The target was 50S ribosomal protein L29 from Bradyrhizobium.

Target sequence: MRNRKAAEANADVEARIAQIEQMTLEQIATFQGRMLTDIGTGRIAPREARAIDRALRKRLKAIEQELQQDG

Starting minibinder sequence: SEEEEEIALILAKIAIILAKLIRFLLKRHIERGINVEASKKNFKKISSLIEKLEKIQAKVKAGKLNEELAKELMETIKSVREVYEEMKRSS

Computed backbone of the complex, before any changes:
């Protein structure tokens, strides 16, 4: 059913964002390479790519702040 | 297309942020005396890659995205990751 498929797609996006929020810098570097492949094969839709972009930028800013506090 | 341009801009922006964090880590290694000569080499390399990414980003914003520029973007992103791996291997 369309509503269930839309709900599953939203849950998949939310799960991916939750994973990004916990990523280390090493994991983000690896993830970006996979993102290239996934976009090329259609596994990441444009709407999803925009959500991932926002989450990654937020996470990278958080990592930057943590590193500056250590230094 | 506009969609391809948007995706290319997303990839370039993320790569720039990532590369700047890698450069920050390399600067910190140099300051702490960790693999100083290798870190200086990688700092120079990542700085060059950041400049290249910024030029690619500007070309995409100017509507100049084509197959060759997309390939250059992907190769540059790969090079950023290779610098990070080299930094980790040298540590």
């Amino acid at each position: 059913m369309r509503n269930r498929k839309a709900a599953e797609a939203n849950a998949d996006v939310e799960a991916r964002i939750a994973q990004i929020e916990q990523m280390t810098l090493e994991q983000i570097a690896t993830f970006q390479g996979r993102m290239l492949t996934d976009i090329g094969t259609g596994r990441i839709a444009p709407r999803e790519a925009r959500a991932i972009d926002r989450a990654l930028r937020k996470r990278l800013k958080a990592i930057e702040q943590e590193l500056q506090q250590d230094g | 297309s506009e969609e391809e341009e948007e995706i290319a801009l997303i990839l370039a922006k993320i790569a720039i942020i990532l590369a700047k964090l890698i450069r920050f880590l390399l600067k910190r290694h140099i300051e702490r005396g960790i693999n100083v000569e290798a870190s200086k080499k990688n700092f120079k390399k990542i700085s060059s890659l950041i400049e290249k990414l910024e030029k690619i980003q500007a070309k995409v914003k100017a509507g100049k995205l084509n197959e060759e520029l997309a390939k250059e973007l992907m190769e540059t992103i790969k090079s950023v990751r290779e610098v990070y791996e080299e930094m980790k291997r040298s540590s």

All the structures and binding outcomes here came from computational prediction, not from measurement.

The first mutant was A15M, in the binder's first helix, where alanine only grazed the target's Gln32. The change was computed to be unfavorable. Methionine packed on Gln32, but the binder's Leu11 lost its backbone hydrogen bond to that residue, perhaps outweighing the gain.

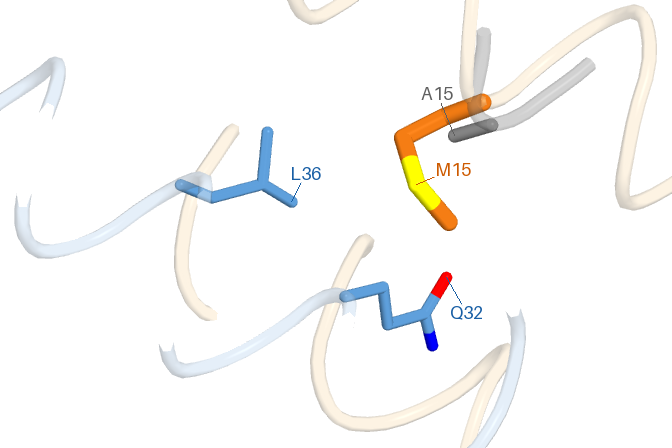
A15M near target Gln32 and Leu36, with the old side chain gray, the new one orange and target residues blue. These views use one predicted model apiece and draw its polar contacts as dashes; the text counts only contacts that most of the models share.

Next came I14Y+M74E. Ile14 lay against the target's Gln32 and Leu56, and Met74, in the binder's third helix, against target Leu36. This mutant was less likely to bind, by the model. No reliable pose emerged, so a bulky ring and a charge beside leucine were both suspects.

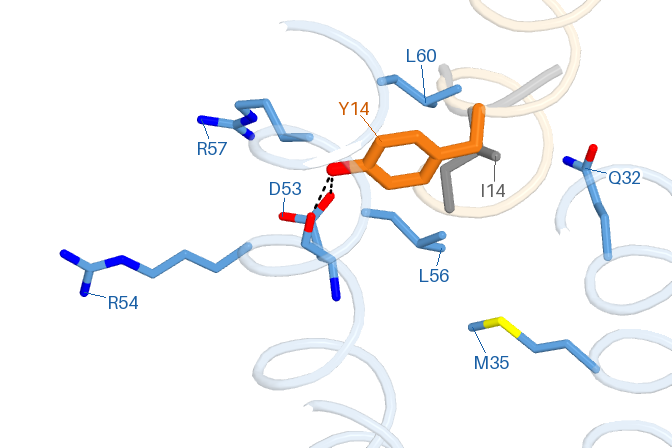
I14Y among target Gln32, Met35, Asp53 and Leu56.

In R28E+I77V, the original arginine hydrogen-bonded to the backbone of target Leu67, and the isoleucine touched target Gln32. The predicted effect was negative. Val77 contacted both Gln32 and Leu36, whereas Glu28 hardly reached Leu67. The missing hydrogen bond was a plausible cause, though the changes were not separated.

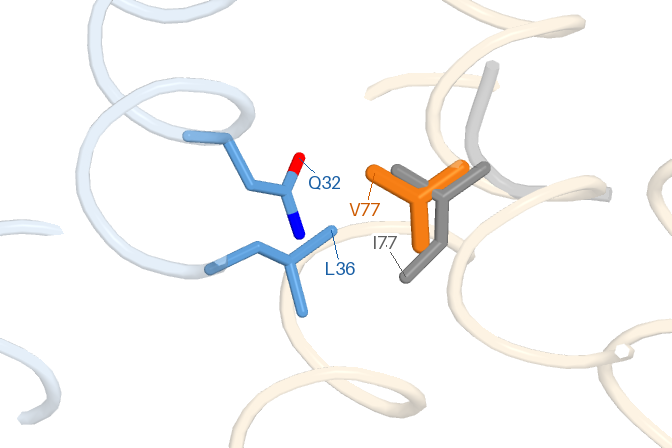
I77V beside target Gln32 and Leu36.

L21W replaced a first-helix leucine nestled against the target's Leu25, Leu60 and Glu64. It was computed to be strongly unfavorable. The binder could not be placed with confidence, possibly because tryptophan was too large for that space.

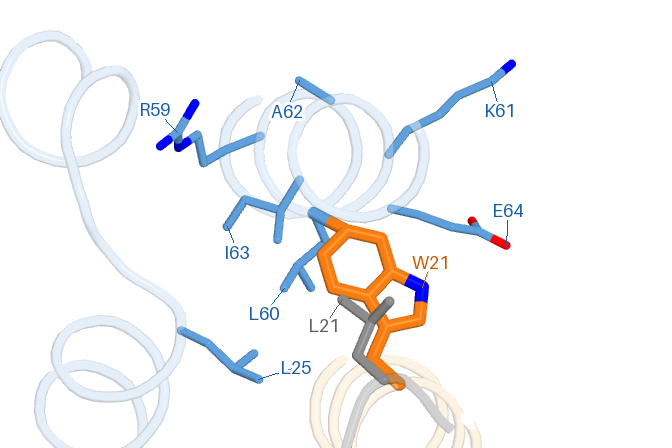
L21W with target Leu25, Leu60 and Glu64.

K13R+M74Q altered a lysine resting on target Arg57 and the methionine on target Leu36. Here the predicted effect was positive, and the mutant became the baseline. Gln74 kept the Leu36 contact, while Arg13 added a salt bridge to target Asp53. That bridge may have outweighed repulsion from nearby Arg57, but neither change was tested alone.

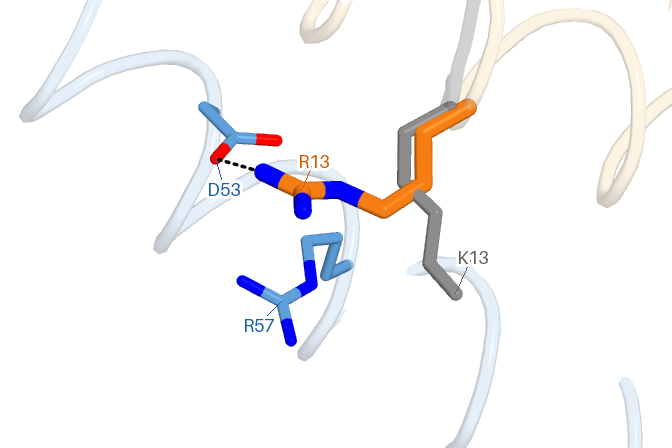
K13R beside target Asp53 and Arg57.

I17L exchanged an isoleucine lying on the target's Arg57 and Leu60 for its isomer. The computed result was essentially neutral, and the baseline stood. Leucine touched the same two residues, suggesting that the exact branching mattered little.

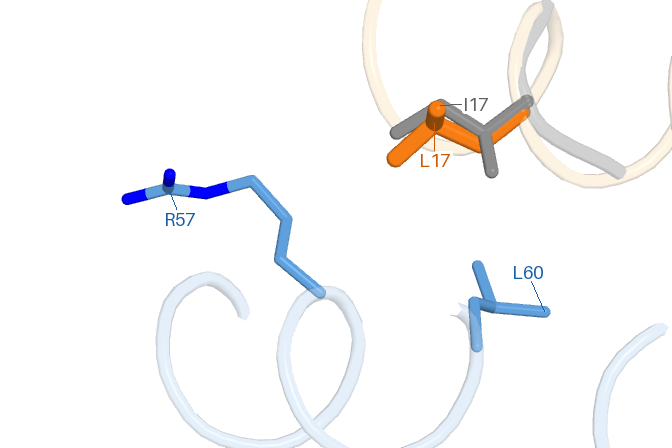
I17L against target Arg57 and Leu60.

R13L+R32L removed two first-helix arginines, one bridged to target Asp53, the other just brushing target Asp70 and Gly71. By the model, binding became less likely. Leu13 still packed on target Arg57 but could form no salt bridge, and Leu32 had no stable contact. Either loss could have contributed.

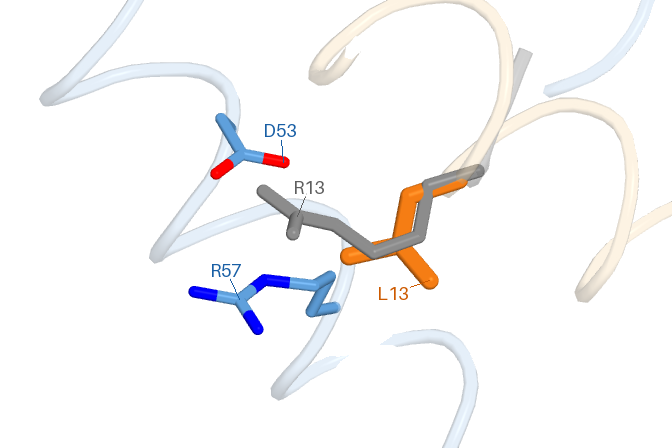
R13L with target Asp53 and Arg57.

Then came L21H+Q74L. In the baseline, Leu21 touched the target's Leu60 and Glu64, and Gln74 its Leu36. The predicted effect was strongly negative, with no dependable pose. Polar histidine may have suited the leucine-lined site poorly, although Leu74 could have shared the blame.

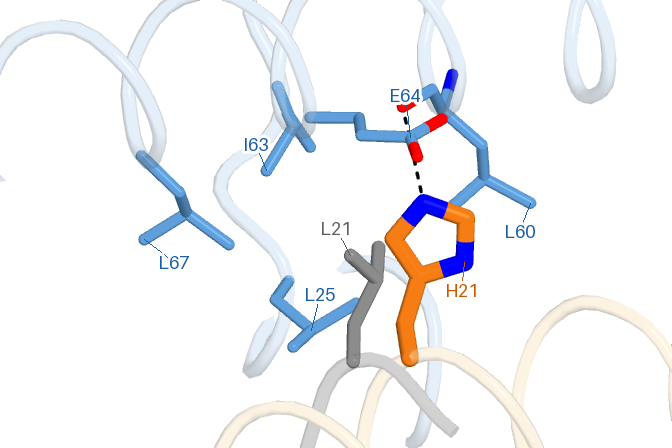
L21H near target Leu25, Leu60 and Glu64.

Y84L changed a third-helix tyrosine packed against the target's Leu25 and Glu26. This was computed to be favorable and was carried into the baseline. Leucine kept both contacts, and the binder's Lys88 now reached Glu26. The smaller side chain perhaps let this end of the helix settle more comfortably.

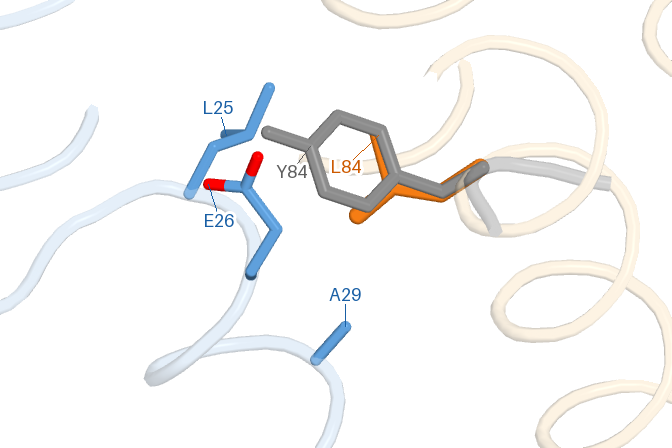
Y84L beside target Leu25, Glu26 and Ala29.

L18A shortened a first-helix leucine that covered the target's Leu25 and Ala29. The mutant was much less likely to bind, by the model. Alanine only skimmed target Leu25 and Leu60. Although the binder's Ile22 picked up a Leu25 contact, that apparently could not replace the lost hydrophobic packing.

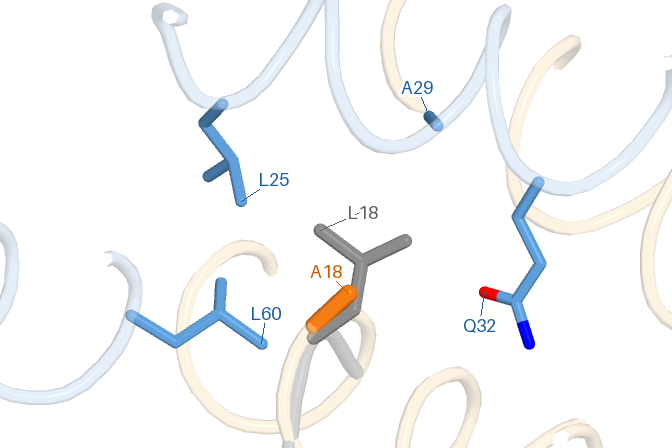
L18A with target Leu25, Ala29 and Leu60.

With I10L, the residue at stake sat on the target's Ala49, Arg50 and Asp53. The predicted effect was negligible, so the baseline remained. The pose shifted, putting Leu10 against target Ile39, Pro46 and Arg50. The binder's Glu3, Glu6 and Ile7 lost contacts while its Leu11, Ile14 and Ala15 gained some, seemingly an even trade.

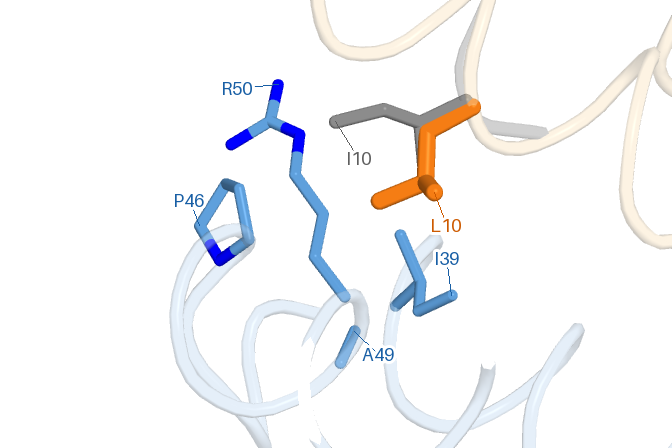
I10L near target Ile39, Pro46 and Arg50, with the old binder laid onto the new pose.

I14E+Q74F replaced the isoleucine touching target Gln32, Leu56 and Arg57, and the glutamine on target Leu36. The pair was computed to be unfavorable. Phe74 retained Leu36, but Glu14 sat close to the like-charged target Asp53, and the binder's Leu11 lost its hydrogen bond to Gln32. Repulsion was a likely contributor.

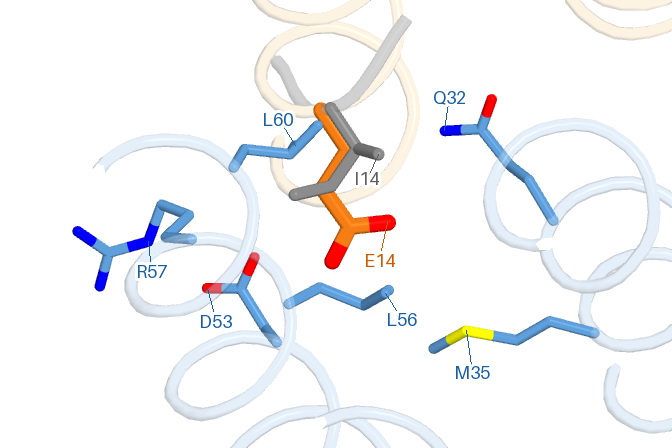
I14E among target Gln32, Asp53, Leu56 and Arg57.

L18V+L21A trimmed two leucines, the first on target Leu25 and Ala29, the second on target Leu60 and Glu64. Binding, by the model, became far less likely. Val18 touched Leu25 and Leu60, Ala21 only Leu25, and the binder's Ile14, Ile17 and Leu84 each lost a contact. The smaller side chains probably underfilled the hydrophobic patch.

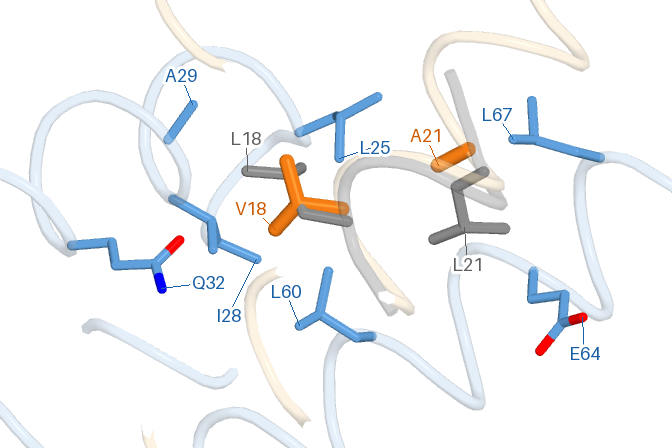
L18V+L21A with target Leu25, Ala29, Leu60 and Glu64.

R32S changed only the arginine that brushed the target's Asp70 and Gly71. Its predicted effect was negative. Serine found no lasting partner, and the pose moved, rearranging contacts near the start of the first helix. The contacts did not clearly explain this, though arginine may have supplied longer-range attraction or helix stability.

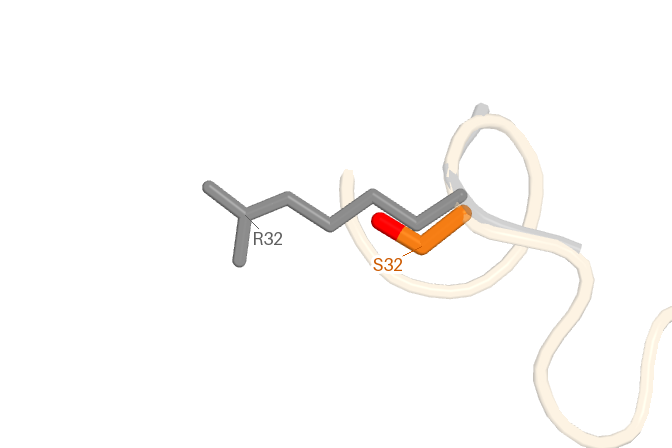
R32S, with the old binder laid onto the new pose and no target residue close enough to draw.

In I14N+R28Y, the outgoing isoleucine packed on target Gln32, Leu56 and Arg57, while the arginine bonded to the backbone of target Leu67 and bridged to Asp70. The mutant was computed to be highly unfavorable. Asn14 hydrogen-bonded to Asp53 and, through backbone, to Gln32, while Tyr28 rested on target Gly71. These contacts evidently did not repay the lost packing and arginine bonds.

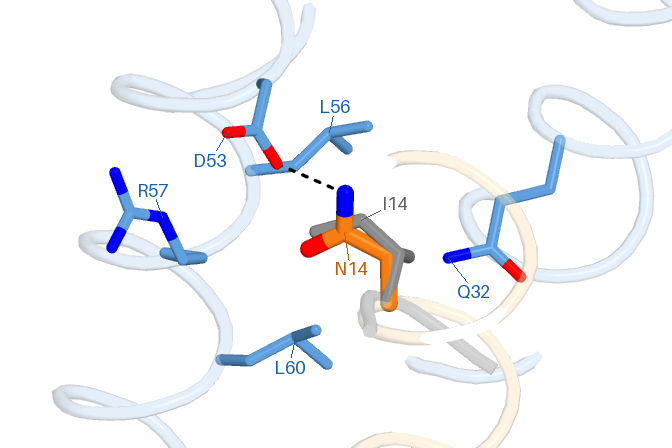
I14N near target Gln32, Asp53 and Leu56.

I10L+I17R changed the isoleucine on target Ala49, Arg50 and Asp53, and the one on target Arg57 and Leu60. This mutant was more likely to bind, by the model, and became the baseline. In a shifted pose, Leu10 added target Ile39 to those partners. Arg17 kept Leu60, hydrogen-bonded to Gln32 and bridged to Asp53, despite nearby Arg57. Since I10L alone had been neutral, Arg17 probably drove the gain, perhaps with help from Leu10.

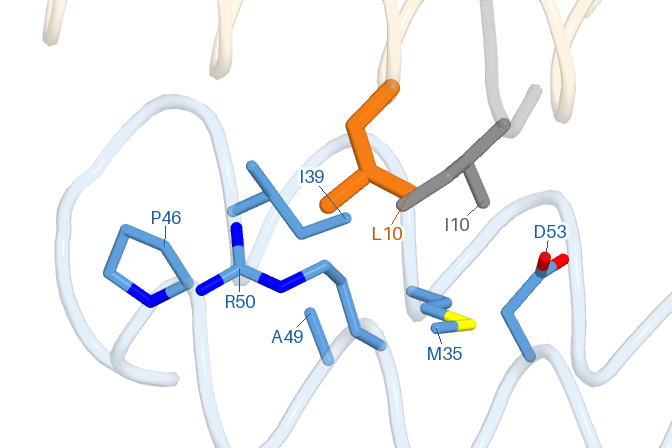
I10L among target Ile39, Ala49, Arg50 and Asp53.

That baseline, carrying I10L+K13R+I17R+M74Q+Y84L, was the best design overall. It had a confidently modelled interface and was predicted to be far more likely to bind than the start.

Final sequence: SEEEEEIALLLARIAIRLAKLIRFLLKRHIERGINVEASKKNFKKISSLIEKLEKIQAKVKAGKLNEELAKELQETIKSVREVLEEMKRSS

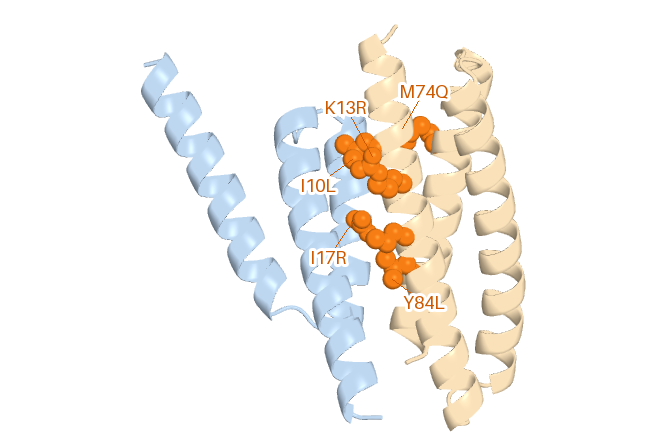
The final complex, with the target pale blue, the binder pale orange and side chains that differ from the start as orange spheres.

So what did this target want? The predictions favored a first helix with a stripe of medium-sized aliphatic side chains. In the best design, binder positions 7, 10, 11 and 14 covered the target's Met35, Leu36, Ile39, Pro46 and Ala49, while leucines 18 and 21 lay over target Leu25, Ile28, Ala29 and Gln32. Beside that stripe, the predictions favored arginines at binder positions 13 and 17, both reaching target Asp53.

On the binder's third helix, leucine was preferred to tyrosine at 84. Ile77 packed on target Leu36, and Arg81 and Lys88 hydrogen-bonded to target Thr37 and Thr30, respectively. Position 74 was never varied alone, so its preference stayed unclear.

The predictions argued most strongly against shrinking the binder's Leu18 or replacing its Leu21, and also against methionine at 15. Mutants with tyrosine, glutamate or asparagine at 14, or without Arg28, all fared worse, though each carried a second change. Even the binder's Arg32, at the very edge of the interface, was predicted to be worth keeping.